Designing a minibinder against a bacterial HIRAN domain-containing protein

Target sequence: MPSRKKVILQESPLAGFQYHRGPAIWPFLQLGETLHLKREPSNPHDRYAIAVWFKNEHLGYIPKRENRTLARLLDQGERLEATIIRLLDDDNPWRRIRFQVTWIGERTSEWVS

Starting binder sequence: MSEEVSITLQYDDDKNILKARIKRGNAEETFIAENPEEDDVEIYDKIDDVVLEILEELKKEEQ

Folding the sequences together gives this model.
Amino acid sequence: MPSRKKVILQESPLAGFQYHRGPAIWPFLQLGETLHLKREPSNPHDRYAIAVWFKNEHLGYIPKRENRTLARLLDQGERLEATIIRLLDDDNPWRRIRFQVTWIGERTSEWVS
Amino acid sequence: MSEEVSITLQYDDDKNILKARIKRGNAEETFIAENPEEDDVEIYDKIDDVVLEILEELKKEEQ
């Protein structure tokens, strides 16, 4: 398999934890789990919105004040991976989930066979 | 020689301060914006420029 460059772009808290599925699935979240970033360019409240999902469960969003660069990269077709790096059972919803976003370089060569 | 790159973006909601630290090899830049606005924040433009430049350089190295 060809090697790929990886660049850590951002560490973020999850925005909106209390308003989505996080509280319901909290016992199933673990450090190191992959989170999926889904662009919502038609979001009426934020044109840079990026929803954060764990499997089929909507957890919340990339914070609005931290999402612009990531949104533009996603719109350009770049690959970004998100991974849970901290979980706290805390009264402050902003402290519940922290994750790391990593840029994944070069796609697989199409002609390797 | 490959370089390590990391970007740390932190927003302090209590103080309304956005801080960005961008580290590339031995170089490091720190940007602080007090009371940032969504669309006219110089810190976001600087972050975008640095990130895109770094990623384009890495894409060229993969070829």
């Amino acid at each position: 398999m060809p090697s790929r460059k990886k660049v850590i772009l951002q560490e973020s808290p999850l925005a909106g934890f209390q308003y989505h599925r996080g509280p319901a699935i909290w016992p199933f979240l673990q450090l190191g789990e992959t989170l999926h970033l889904k662009r919502e360019p038609s979001n009426p409240h934020d044109r840079y919105a990026i929803a954060v999902w764990f499997k089929n469960e909507h957890l919340g969003y990339i914070p609005k004040r931290e999402n612009r660069t990531l949104a533009r990269l996603l719109d350009q077709g770049e690959r970004l991976e998100a991974t849970i790096i901290r979980l706290l059972d805390d009264d402050n919803p902003w402290r519940r989930i922290r994750f790391q976003v990593t840029w994944i370089g070069e796609r697989t060569s199409e002609w390797v066979s | 020689m490959s370089e390590e790159v990391s970007i740390t973006l932190q927003y302090d909601d209590d103080k309304n301060i956005l801080k960005a630290r961008i580290k590339r090899g031995n170089a490091e830049e720190t940007f602080i914006a007090e009371n940032p606005e969504e669309d006219d924040v110089e810190i976001y433009d600087k972050i975008d420029d640095v990130v895109l430049e770094i990623l384009e350089e890495l894409k060229k190295e993969e070829q």

Every structure and binding outcome described here is computed, and none is measured.

Problem. What does the loop swap D39E do to the starting binder?

Solution. Predicted affinity is essentially unchanged. Neither side chain makes steady contact with the target, so the extra length apparently offers little, although binder E38 loses its salt bridge to target K64. The starting binder remains the working design.

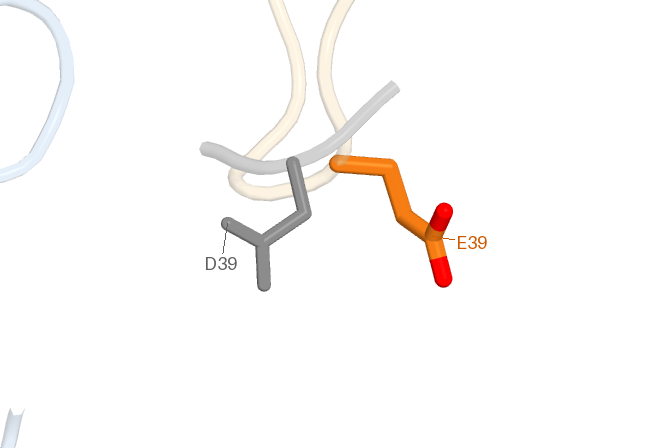
D39E, with the old binder overlaid on the new pose, the old side chain gray and the new one orange; target residues, blue in close-ups, are too distant to appear. Throughout, dashed lines are the polar contacts of just the one model drawn; the discussion ignores those that don't recur across predictions.

Problem. How does the binder fare with L9M in its first strand and L55A and E61F in its helix?

Solution. It is expected to be a weaker binder, and the swaps are dropped. Binder L9 only grazes target Q10 and E66, but L55 rests against target V7, L73 and W103, and E61 pairs with target K5. The new design has no reliable placement. Lost hydrophobic bulk or the lost charge pair could be responsible.

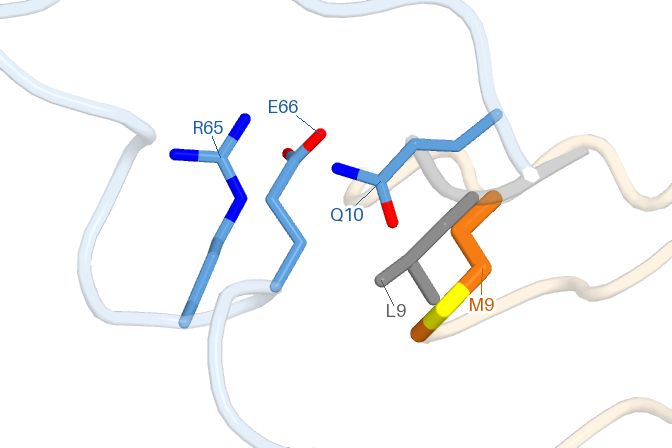
L9M beside target Q10, R65 and E66.

Problem. What follows from the strand swap I7T together with the helix swap K59F?

Solution. Predicted affinity decreases, so neither is kept. Binder I7 forms a backbone hydrogen bond with target I8 and leans on target L9, while K59 pairs with target E78 and lies against W103. Threonine offers less nonpolar surface and phenylalanine cannot form a salt bridge, but the new binding mode is too uncertain to show which matters.

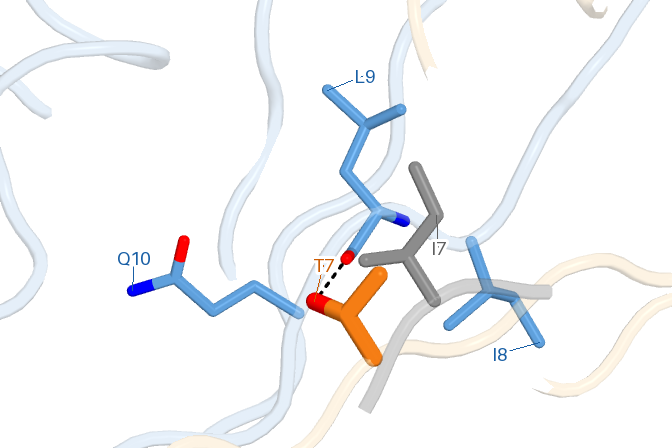
I7T with target I8, L9 and Q10.

Problem. What if K59F comes with L18M, in the second strand?

Solution. This design is less likely to bind, by the model, and is set aside without a dependable pose. Binder L18 only brushes target R65. Both designs with K59F give up the salt bridge to target E78, which casts suspicion on that swap without isolating it.

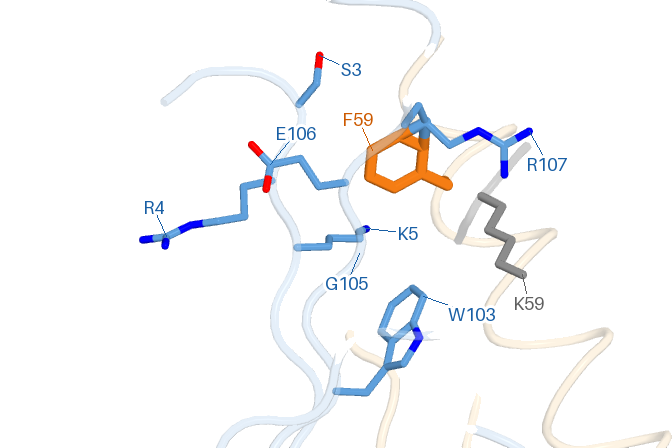
K59F among target residues including K5, W103 and R107.

Problem. How do E37S in a loop and Y44L and D45K in the helix change things?

Solution. The modelled interface deteriorates, and the working design stands. Binder E37 hardly reaches target R65, whereas Y44 lies against target R68 and D45 forms a salt bridge with it. The new arrangement is unresolved, but removing a ring and reversing a charge beside this arginine are plausible costs.

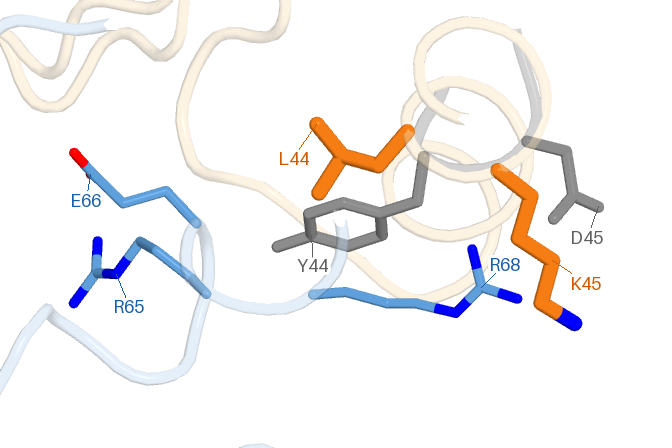
Y44L and D45K near target R65, E66 and R68.

Problem. What comes of combining the loop swap E38A with the helix swaps I47L and L55F?

Solution. A weaker binder is expected, so all three are discarded. Binder E38 pairs with target K64, I47 skims target T69, and L55 sits against target V7, L73 and W103. Phenylalanine may fit that hydrophobic patch poorly, though the model cannot settle on a complex and the effects are inseparable.

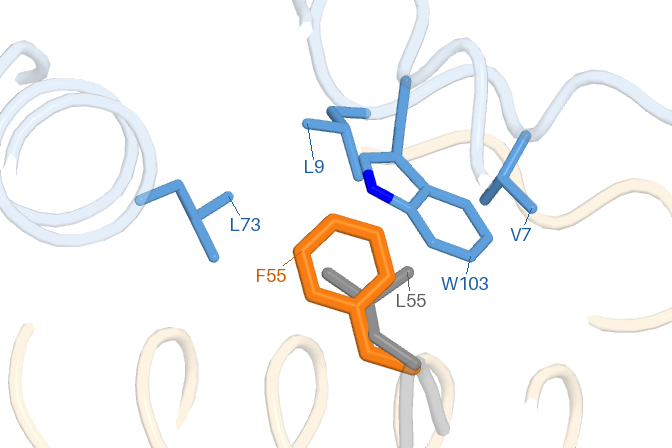
L55F facing target V7, L9, L73 and W103.

Problem. What happens when three loop glutamates change, through E37L, E38Q and E62Q?

Solution. Predicted affinity increases, and this becomes the working design. Binder L37 grazes target R65 as before, Q38 gives up the salt bridge to target K64, and Q62 keeps its contacts with target K5, G105 and the E106 backbone. Binder L9 gains contact with target T69, while P36 loses a backbone hydrogen bond to target R65. These shifts do not clearly explain the gain, but the K64 salt bridge appears dispensable.

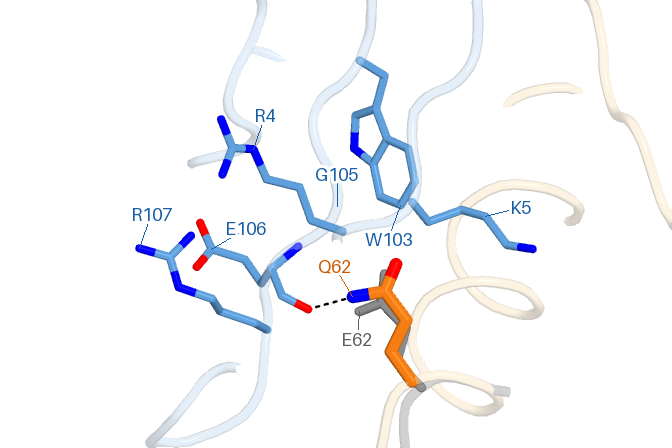
E62Q near target K5, G105 and E106.

Problem. What does Q62D do on its own?

Solution. The binder is less likely to bind, by the model, and Q62 stays. The glutamine touches target K5 and G105 and hydrogen bonds to the E106 backbone. Aspartate is shorter and might not reach that backbone in this design, though no trustworthy pose confirms it.

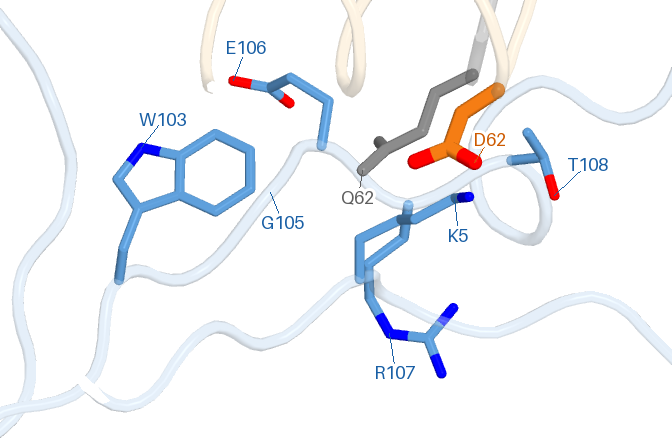
Q62D with target residues including K5, G105 and E106.

Problem. What is the effect of L18F in the second strand?

Solution. The modelled interface improves, and F18 joins the working design. The leucine has no lasting target contact, whereas the larger ring reaches target E66. Elsewhere, binder L37 meets target K64, D49 pairs with target R72, and V51 touches target L73. The ring probably fills spare room and helps seat the binder.

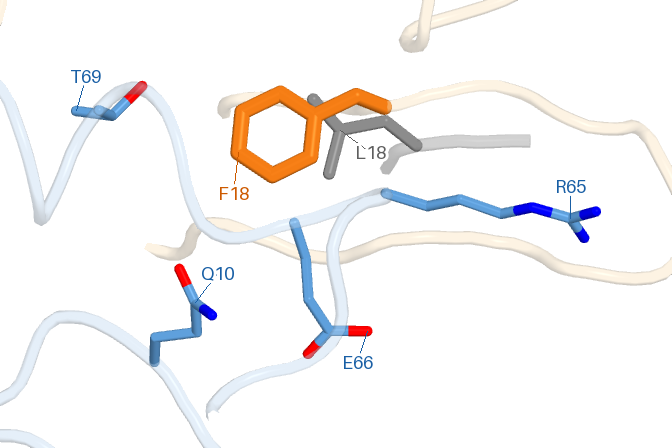
L18F beside target Q10, R65, E66 and T69.

Problem. How does the binder respond to the helix swaps Y44W and D48E together with Q62D?

Solution. It is expected to be a stronger binder, and all three carry forward. Binder W44 still lies against target R68 but lacks the tyrosine's hydrogen bond to the R65 backbone. Binder E48 keeps the salt bridge to target R68 and touches R72, losing the R72 salt bridge and the T69 contacts. Binder D62 only skirts target S3, K5 and R107, where Q62 rested on K5.

Binder P36 gains contact with target R65, but D45 and D49 lose their arginine salt bridges and V51 leaves target T69. The broader ring may suit the flat face of arginine, yet the contacts give no clear explanation. Since Q62D alone lowered predicted affinity, its effect is either outweighed or dependent on context.

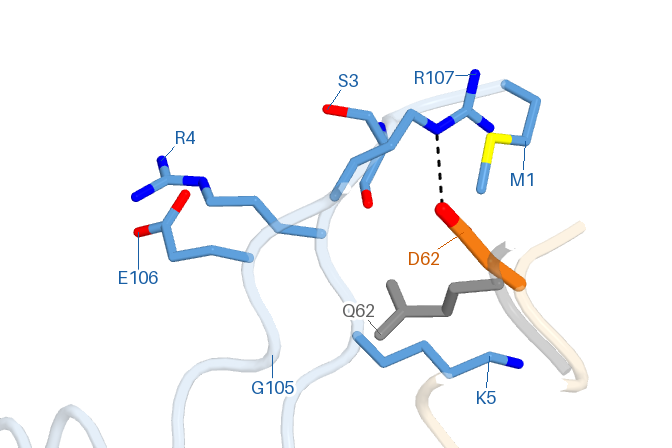
Q62D near target residues including S3, K5 and R107.

Problem. What do the helix swaps I43A and I54A bring?

Solution. The design is more likely to bind, by the model, and becomes the working design. Neither position holds a target contact before or after, but binder F18 now also reaches target T69. Any benefit is presumably indirect, perhaps because small, helix-friendly alanines let the binder settle differently.

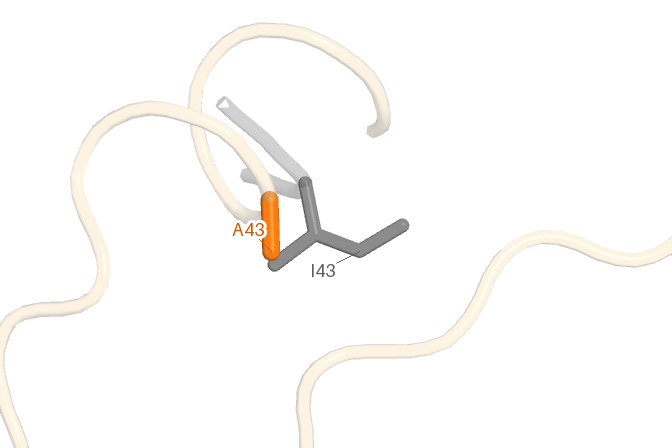
I43A, with no target residue near enough to draw.

Problem. How does the strand swap F18A turn out?

Solution. Predicted affinity decreases sharply, so F18 stays. Its ring lies against target E66 and T69, which a methyl group is unlikely to reach, and the model no longer places the binder reliably. Together with L18F, this single swap argues for a large side chain here.

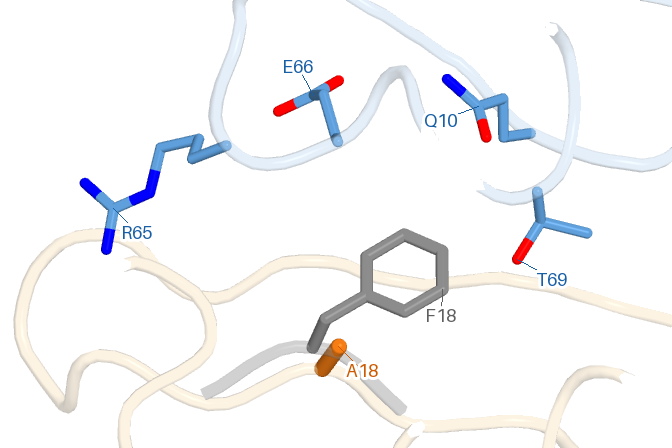
F18A opposite target Q10, R65, E66 and T69.

Problem. What about E4N in a loop and A33V in the third strand?

Solution. The modelled interface is about as good as before, and the working design is unchanged. Neither position engages the target with either side chain. Binder D49 gains a salt bridge to target R72 and L52 touches the same arginine, with no evident benefit.

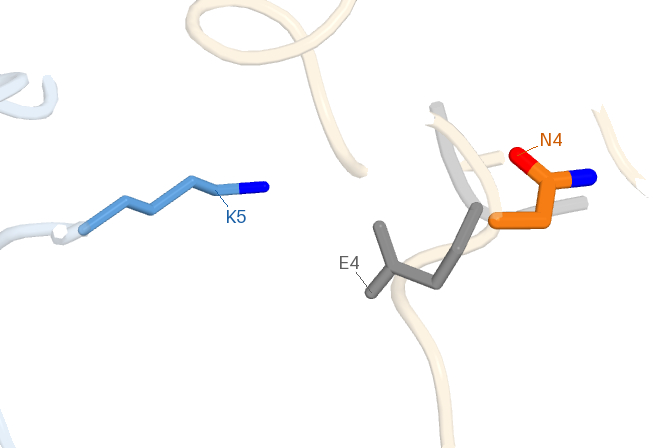
E4N near target K5.

Problem. Where do the loop swaps P36K and D62E lead alongside the helix swap L58F?

Solution. A much weaker binder is expected, and none is adopted. In the working design, binder P36 rests on target R65, L58 on V7 and W103, and D62 pairs with K5 and touches R107. With the new pose uncertain, repulsion between lysine and target R65 or crowding by phenylalanine are only guesses. Glutamate at 62 was accommodated in the starting binder.

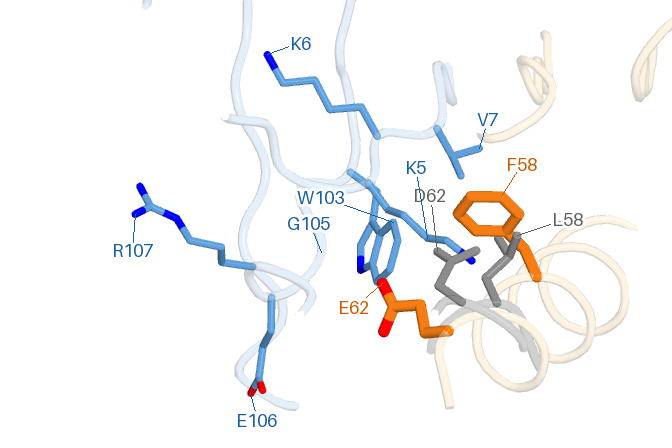
L58F and D62E with target residues including K5, V7, W103 and R107.

Problem. What results from L9K in the first strand plus E48R and L55N in the helix?

Solution. The modelled interface deteriorates severely, leaving no credible pose, and the swaps are dropped. Binder L9 hydrogen bonds backbone to backbone with target L9 and touches target L9, Q10 and T69. Binder E48 pairs with target R68 and R72, and L55 contacts target L73, E78 and W103. Making two leucines polar and putting a positive charge beside two arginines could each contribute.

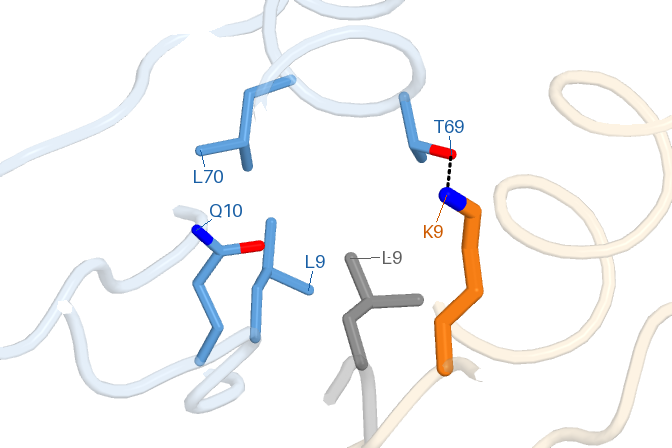
L9K facing target L9, Q10, T69 and L70.

Problem. How do L9I, F18M and L55F, all nonpolar swaps, fare together?

Solution. This design is far less likely to bind, by the model, and is not kept. It alters the side chains that meet target L9, Q10, E66, T69, L73 and W103, and its placement is unreliable. Shape seems to matter as well as hydrophobicity, though no one swap can be blamed.

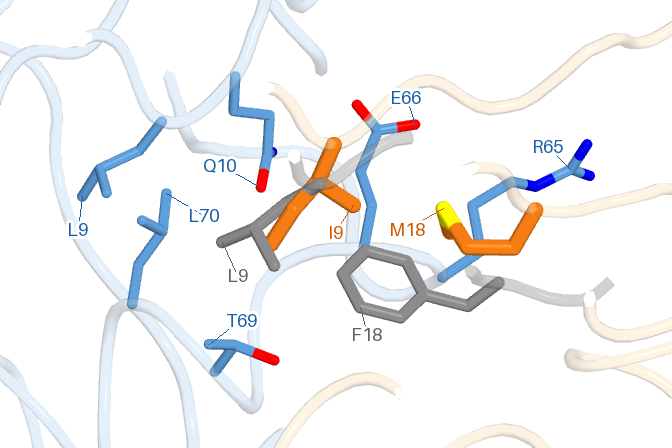
L9I and F18M with target L9, Q10, R65, E66, T69 and L70.

Problem. What happens with Y11K in the first strand, D39V in a loop and E48D in the helix?

Solution. Predicted affinity decreases greatly, so the working design holds. Binder K11 touches target R65 and E66 as tyrosine did, but brings a positive charge close to R65. Binder V39 loses the salt bridge that D39 makes to target R68 in the working design, and F18 leaves target T69. Binder D48 keeps both arginine salt bridges and hydrogen bonds to target T69, and D45 regains target R68. The other two swaps therefore look the likelier causes.

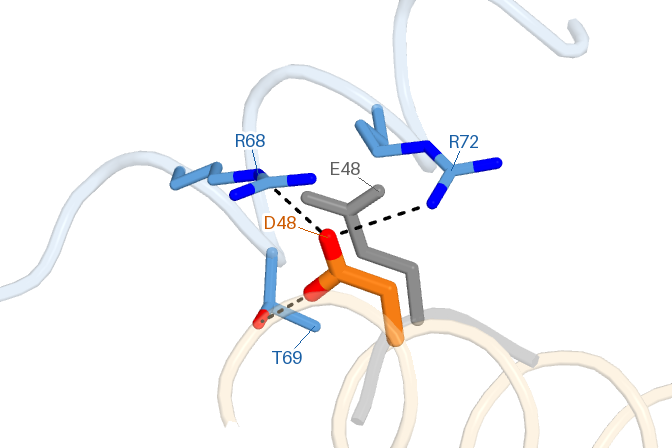
E48D with target R68, T69 and R72.

The best design overall is the one reached with I43A and I54A. It also carries L18F, E37L, E38Q, Y44W, D48E and E62D relative to the start, and is expected to be a much stronger binder, with a confidently modelled interface.

Final binder sequence: MSEEVSITLQYDDDKNIFKARIKRGNAEETFIAENPLQDDVEAWDKIEDVVLEALEELKKEDQ

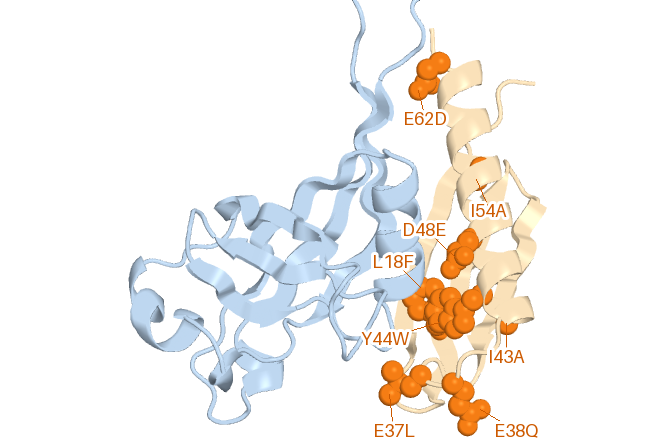
The final complex, with the target pale blue, the binder pale orange and side chains that differ from the start as orange spheres.

The predictions favor a binder whose first strand pairs with the target's strand around L9, with nonpolar I7 and L9 on the binder side. They favor aromatic rings at binder 11 and 18 against target R65, E66 and T69, with F18 the best supported by single swaps. On the binder helix, aliphatic V51, L52, L55 and L58 cover target V7, L73 and W103, and K59 pairs with target E78. The target's R68 and R72 appear to suit an acid at binder 48, with R68 also meeting an acid at 39 and a ring at 44. Binder D62 pairs with target K5, although its value is uncertain.

The predictions argue against shrinking F18. More tentatively, since these swaps come only in combination, they disfavor positive charges near the target's arginines, removing K59, and changing the shape or polarity of binder L9 and L55.